Engineer: The target is a bacterial esterase/lipase, a family of enzymes that cut ester bonds. The sequence may cover only one domain of it.
Target sequence: MPLPAALVLLSPEVDLTESGDSFETNRLVDVVLPTSLMPNNLLYANGADLAHPYLSPLFGDFAAGFPPTFIQSGTRDLFLSNAVRLHRALRRAQVPTELHLFEGMPHGGFMGAPEDMELGEEIARFVRAHLPALN
The binder is a minibinder of 68 residues.
Starting binder sequence: QRYVEVESRPDESLDEFFARLMRARASGNFDEDDDDDDDGLRVRAVILPNGDILIVLPDGSQFLIVPV

Structure prediction before any mutation:
Amino acid sequence: MPLPAALVLLSPEVDLTESGDSFETNRLVDVVLPTSLMPNNLLYANGADLAHPYLSPLFGDFAAGFPPTFIQSGTRDLFLSNAVRLHRALRRAQVPTELHLFEGMPHGGFMGAPEDMELGEEIARFVRAHLPALN
Amino acid sequence: QRYVEVESRPDESLDEFFARLMRARASGNFDEDDDDDDDGLRVRAVILPNGDILIVLPDGSQFLIVPV
């Protein structure tokens, strides 16, 4: 598959080890996801190493050719640490990257129109900045 | 396989289009647009079988939204 010109990752599931802080600090705060997905992760992995980059892309090697990447999460998201740690990994690899955190948002986004509009506006700005055919 | 396509509308800004996509993702309901189109500067969203959203711009360039 050719790489896209840009990536937009919404509350990404990139670490099946649940090794980030938010898997503890948000475990009773995220009203969408359970306190842990570890039983599901172990079933999905079927004995394989959860830290393997195929299962947990956070631990992969990122090259400078990785596309510009927009990462979004919320302060109540169980997966918040995935977004934060992925952002740092891409920045260390010199990939153009933006991190967009929405106050109060659980996993999977929001049910209110204002946050939908704000997210859409930020995605549109990111697309215009990185896909010059729109300028 | 089945693909759902959603297009930007002639009177819809890019901001409004992506906001509409985000509401549709949250609700799980992607409605295809009407046919009252001007062929000009349409942005298309193709909902792939795995749930990813491929955005196709009028010049043919593409980017990918991974929604969970």
Where does the binder sit?

Analyst: On two neighbouring surfaces of the target. One is a strand, Ala6 to Leu10, with the loop residues on either side of it. The other is a helical stretch from Asp116 to Arg128, with Leu131 and Leu134 just beyond. The binder lays its first helix, including Leu14, Phe18 and Met22, against the target's helical stretch. Its last strand, residues 61 to 67, pairs backbone to backbone with the target's strand. Everything here, structures and outcomes alike, is computed; none of it comes from an assay.

Engineer: Start with P67D, near the end of the binder's last strand. Pro67 only grazes the target's Leu10. What does the swap do to the binder's predicted affinity for the target?

Analyst: It raises it, by a large margin in the predictions, so P67D joins the reference. Asp67 still only grazes Leu10. The gains appear on the binder's helix, where Met22 now also packs against the target's Gly120 and the side chain of Arg23 hydrogen-bonds to the backbone of Gly112. The contacts at position 67 don't explain so large an effect.

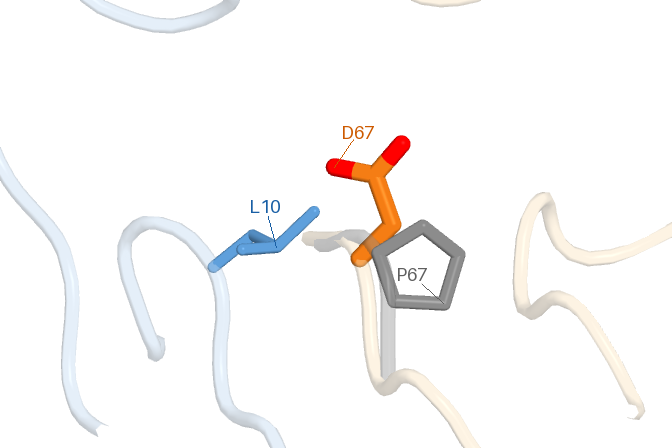
Close-up of P67D, with the old side chain in gray, the new one in orange and the target's Leu10 in blue. Dashes in these pictures mark polar contacts in a single prediction; the description keeps to bonds found in a majority of the models.

Engineer: Next, A19K with D67N. Ala19, on the helix, packs on the target's Met117, and Asp67 lightly touches Leu10. I'm worried the pair might wreck binding. Should I be?

Analyst: No, predicted binding is about the same, and the reference stays as it was. Lys19 keeps Met117 and also reaches the target's Glu121, a pairing of opposite charges that probably makes the longer side chain tolerable. Asn67 touches Leu10 as lightly as Asp67 did.

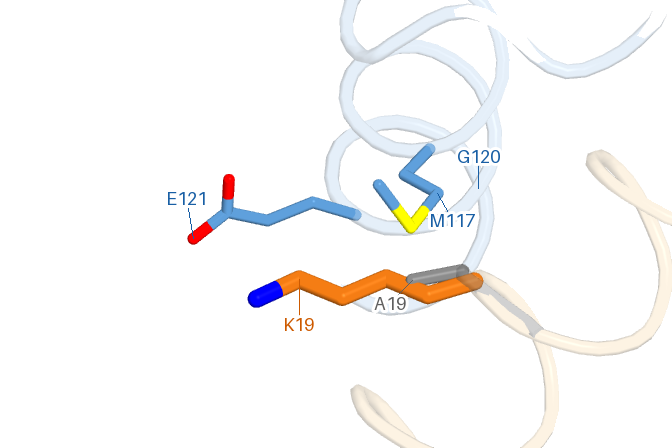
Close-up of A19K, with the target's Met117, Gly120 and Glu121.

Engineer: Now F18L and F63Y together. Phe18, on the helix, packs on the target's Gly120, Ile123 and Ala124. Phe63, on the last strand, packs on Val127 and Leu131. If both swaps were made, would you call the result a stronger or weaker predicted binder?

Analyst: Much weaker, so neither swap is kept. The prediction no longer places the binder reliably, so there are no new contacts to read. Leucine is smaller than phenylalanine, and tyrosine brings a polar hydroxyl to a greasy patch; either could hurt, and this variant can't say which does.

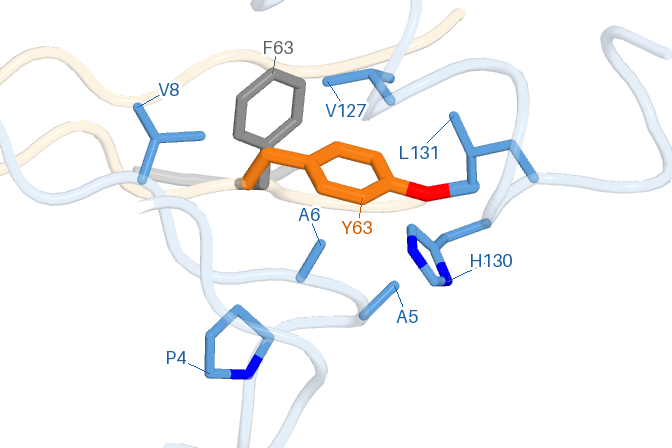
Close-up of F63Y, with the target's Pro4, Ala5, Ala6, Val8, Val127, His130 and Leu131.

Engineer: Then M22A with L64F. Met22 reaches the target's Leu10, Leu119, Gly120 and Ile123 from the helix, while Leu64 on the strand lightly touches Leu7 and Val8. How would you describe the impact on predicted binding?

Analyst: Strongly negative, most likely, and the reference is unchanged. Again the binder has no reliable placement, so the new contacts are unknown. Alanine is far too small to fill methionine's space among those four residues, which may be the main loss, but the bulkier Phe64 could share the blame.

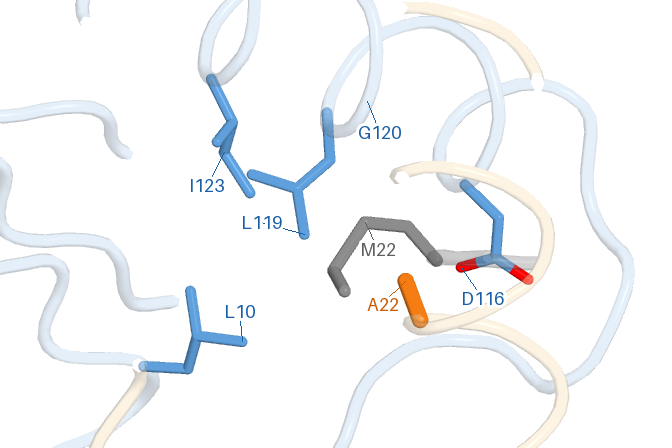
Close-up of M22A, with the target's Leu10, Asp116, Leu119, Gly120 and Ile123.

Engineer: Next is D15E plus V68N. Asp15 forms a salt bridge with the target's Arg128. Val68, the binder's last residue, packs on Glu13, and its backbone hydrogen-bonds to His107. What do these swaps do to predicted affinity?

Analyst: They raise it clearly, and both are carried forward. Glu15 keeps the salt bridge and also packs on the target's Ala124. Asn68 keeps the backbone bond to His107, pairs backbone to backbone with Leu10, packs on Pro12 and Glu13, and uses its side chain to hydrogen-bond to the backbone of Glu13. A polar side chain plausibly suits this exposed loop better than valine, though the two swaps aren't tested apart.

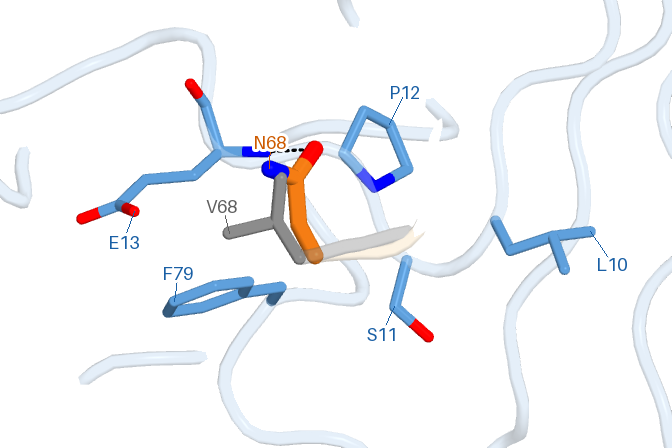
Close-up of V68N, with the target's Leu10, Ser11, Pro12, Glu13 and Phe79.

Engineer: L14P and S27K, at opposite ends of the helix. Leu14 packs on the target's Ala124 and Arg128; Ser27 brushes Met111 and Gly112. I'm worried this pair might wreck binding. Should I be?

Analyst: No, the prediction is about level with the reference, which stays put. Pro14 gives up Ala124 and Arg128 and packs on the target's Leu134 instead, while Lys27 packs more fully on Met111 and Gly112. Those new contacts may offset the lost ones.

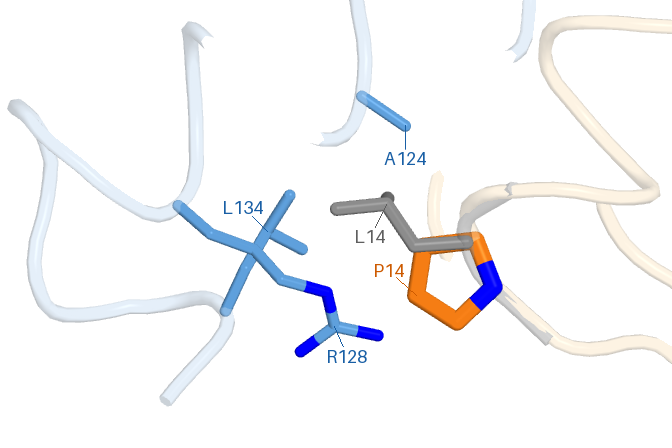
Close-up of L14P, with the target's Ala124, Arg128 and Leu134.

Engineer: S8Q with F63V. Ser8 sits in a loop with no steady contact to the target. Phe63 packs on the target's Val8, Val127 and Leu131. If these were made, would you expect a stronger or weaker binder?

Analyst: Stronger, by a plain margin in the predictions, and both swaps join the reference. Gln8 still has no steady contact. Val63 packs on the target's Ala6 and Val127, and next to it Leu64 now packs on Pro4 and Leu7 and pairs through its backbone with Ala6. The smaller side chain at 63 may let the strand settle closer, but the swaps came together, so that remains a guess.

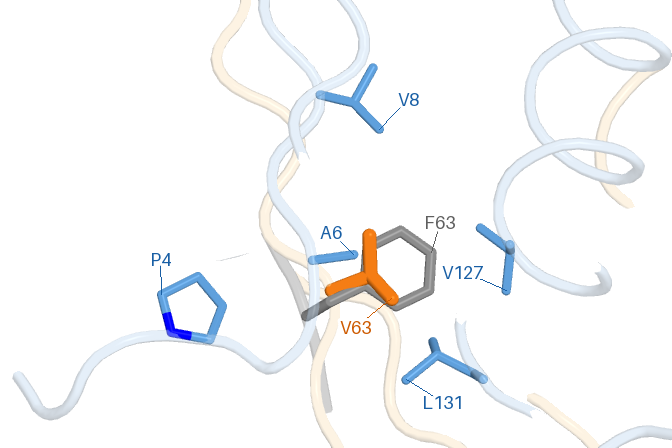
Close-up of F63V, with the target's Pro4, Ala6, Val8, Val127 and Leu131.

Engineer: S61R, at the start of the last strand, where Ser61 barely reaches the target's Ala5. How would you describe its impact on predicted binding?

Analyst: Negligible, most likely, so the reference keeps Ser61. Arg61 packs on the target's Ala5 and Leu131, but these are nonpolar neighbours that offer its charge no partner, which may be why the extra contact brings no gain.

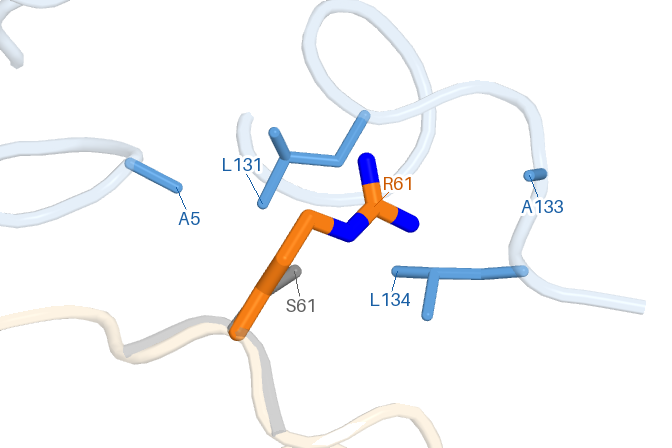
Close-up of S61R, with the target's Ala5, Leu131, Ala133 and Leu134.

Engineer: P58K and I65V. Pro58, in a loop, grazes the target's Leu134; Ile65, on the last strand, packs on Val8 and Leu10. What do they do to the predicted affinity?

Analyst: Nothing meaningful; it holds steady, and neither is adopted. Lys58 has no steady contact, and the neighbouring Leu57 loses its packing on the target's Leu131. Val65 still packs on Val8 and Leu10, as expected of a side chain only slightly smaller and just as greasy.

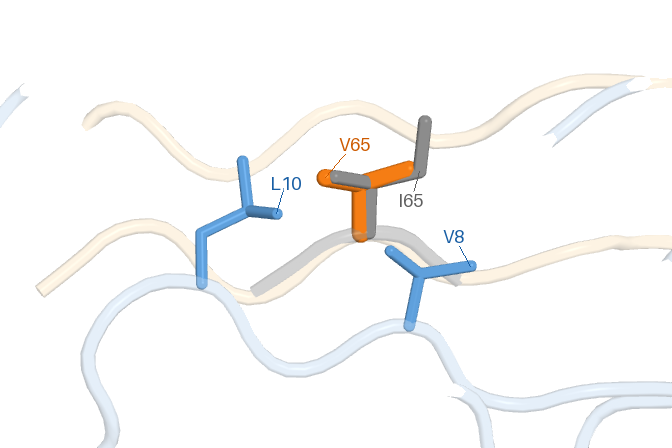
Close-up of I65V, with the target's Val8 and Leu10.

Engineer: The same strand again, with Q62R and I65R. Gln62 pairs through its backbone with the target's Ala5, and Ile65 packs on Val8 and Leu10. I'm worried these might wreck binding. Should I be?

Analyst: Yes, binding is predicted to worsen by a large margin, so the reference is unchanged. Arg62 has no steady contact. Arg65 leaves its old neighbours and takes over contacts that belonged to Leu64: packing on the target's Pro4 and Leu7, and backbone pairing with Ala6 and Val8. Val63 loses its packing on Ala6 and Val127. A charged side chain probably fits poorly in the greasy spot Ile65 filled, though the share due to Q62R is unknown.

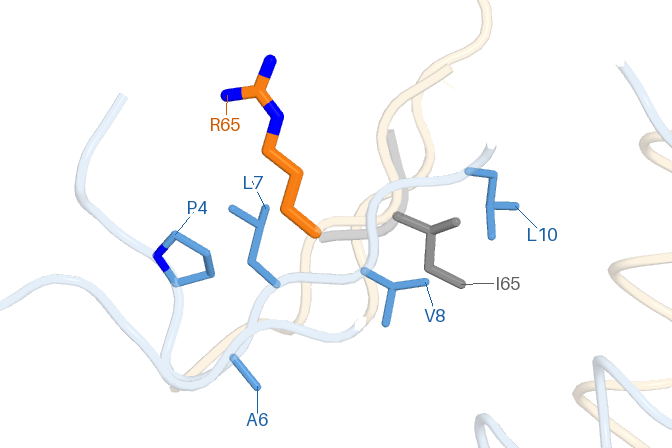
Close-up of I65R, with the target's Pro4, Ala6, Leu7, Val8 and Leu10.

Engineer: V43P, in a loop where Val43 just grazes the target's Leu134. Would you call the result a stronger or weaker predicted binder?

Analyst: Neither; it comes out comparable to the reference, which keeps Val43. Pro43 has no steady contact with the target, and there was little there to lose.

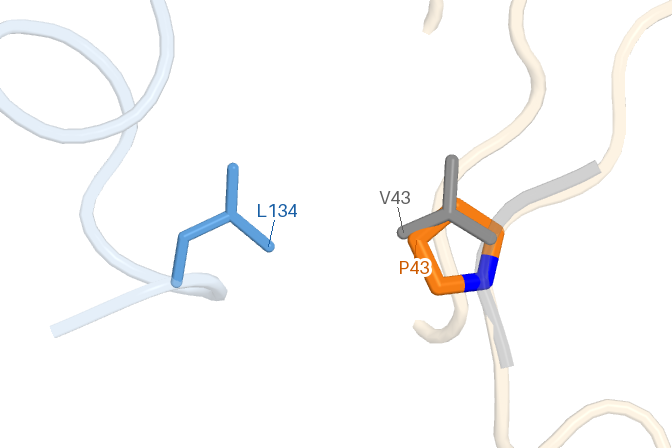
Close-up of V43P, with the target's Leu134.

Engineer: D33E, in the binder's acidic loop. Asp33 has no steady contact with the target. How would you describe the impact on predicted binding?

Analyst: Negligible, most likely, and the reference stands. Glu33 also has no steady contact, and the swap keeps the same charge away from the interface.

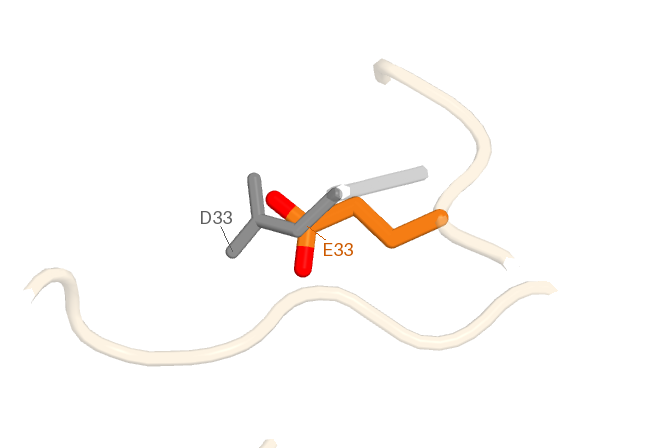
Close-up of D33E; no target residue is close enough to be drawn.

Engineer: V56T, on the binder's third strand, where Val56 has no steady contact with the target. What does it do to the predicted affinity?

Analyst: Nothing meaningful, so Val56 stays. Thr56 makes no steady contact either. Pro58 nearby now packs on the target's Leu134, without a visible benefit.

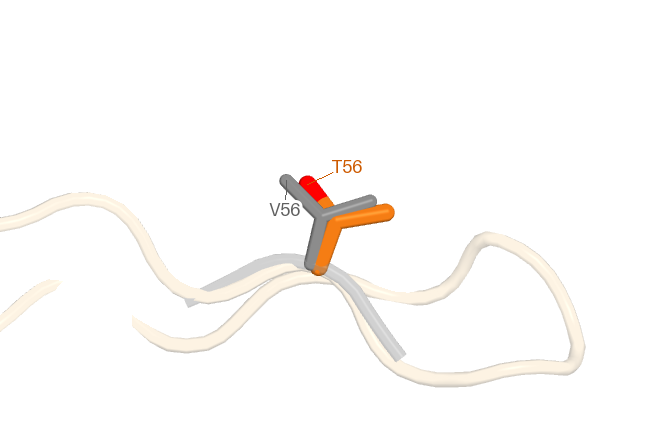
Close-up of V56T; no target residue is close enough to be drawn.

Engineer: Back to the helix, with E15K and R25V. Glu15 packs on the target's Ala124 and forms the salt bridge with Arg128; Arg25 packs on Leu10. I'm worried about this pair too. Should I be?

Analyst: Yes, a large loss is predicted, and neither swap is kept. Lys15 packs on the target's Glu121 instead, and Val25 has no steady contact. Phe18 also loses Gly120 and Ile123. Lysine carries the same charge as Arg128, so repulsion may replace attraction there, but losing Arg25 could matter as well.

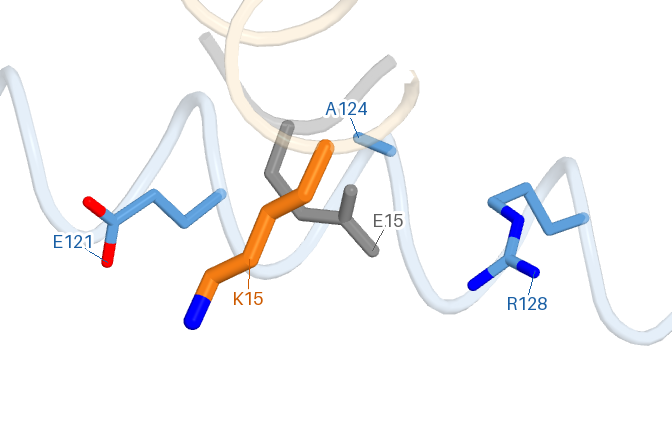
Close-up of E15K, with the target's Glu121, Ala124 and Arg128.

Engineer: L54W, on the third strand. Leu54 has no steady contact with the target. Would this make a stronger or weaker binder, by the predictions?

Analyst: Neither; it is comparable to before, and the reference keeps Leu54. Even with its large aromatic side chain, Trp54 only grazes the target's Pro4.

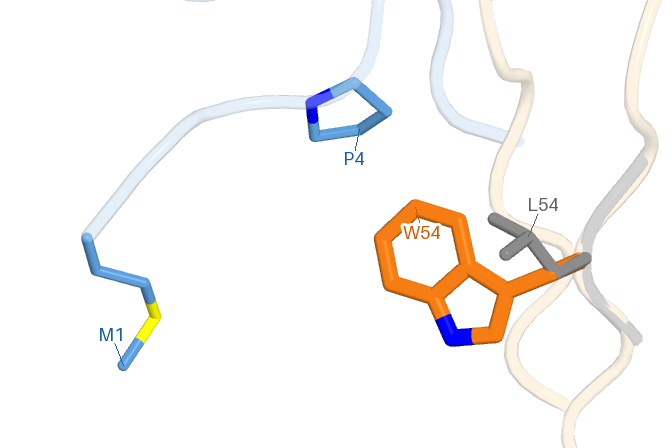
Close-up of L54W, with the target's Met1 and Pro4.

Engineer: And L14Q, where Leu14 packs on the target's Ala124 and Arg128. How would you describe its impact on predicted binding?

Analyst: Negligible, most likely, so Leu14 stays. Gln14 only brushes Ala124, and the salt bridge between Glu15 and the target's Arg128 drops out of the model. The contacts alone would suggest a loss, so they don't explain why the prediction holds.

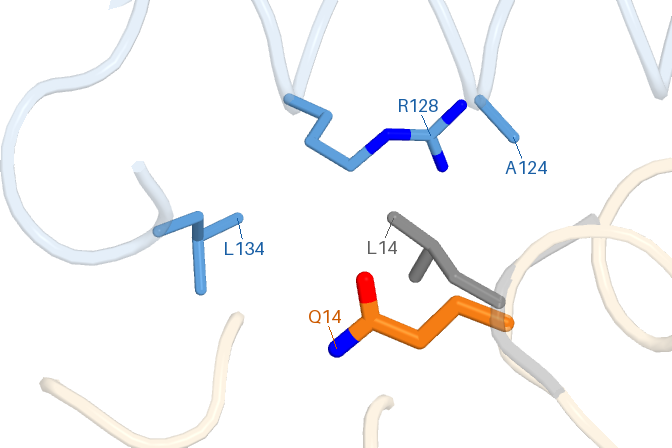
Close-up of L14Q, with the target's Ala124, Arg128 and Leu134.

Engineer: Which design stands as the overall best?

Analyst: The reference as it now is: the start plus P67D, D15E, V68N, S8Q and F63V. It is predicted to bind far better than the start.
Final binder sequence: QRYVEVEQRPDESLEEFFARLMRARASGNFDEDDDDDDDGLRVRAVILPNGDILIVLPDGSQVLIVDN

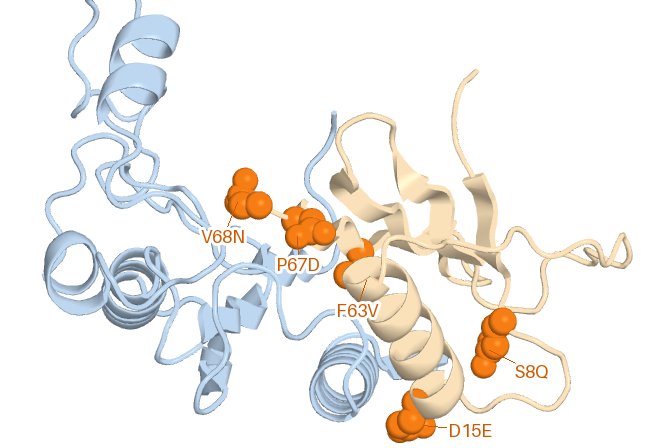
The whole final complex, with the target in pale blue, the binder in pale orange, and the side chains that differ from the start as orange spheres.

Engineer: So what does this target want from a binder?

Analyst: The predictions favor a greasy helix face and a strand that pairs with the target's Ala6 to Leu10. On the helix, they favor keeping Phe18 and Met22 large and nonpolar against the target's Leu119, Gly120 and Ile123; both variants that shrink one of them do much worse, though each carries a second swap. Position 15 favors an acid near Arg128. Lysine there coincides with a large loss, but R25V came with it, and L14Q holds steady even without the modelled salt bridge.

On the strand, position 65 wants a nonpolar side chain such as isoleucine or valine against the target's Val8 and Leu10, and arginine looks like one to avoid. Position 63 seems to suit valine, beside Ala6 and Val127. Position 67 clearly favors aspartate over proline, and asparagine looks tolerated. At 68, asparagine looks better than valine beside Pro12 and Glu13, with the caveat that D15E arrived alongside it.

Elsewhere there is freedom. Position 14 accepts leucine or glutamine, and proline in the one pair that has it, while positions 33, 43, 54 and 56 hardly respond to the swaps tried. Effort is better spent where the helix and last strand meet the target.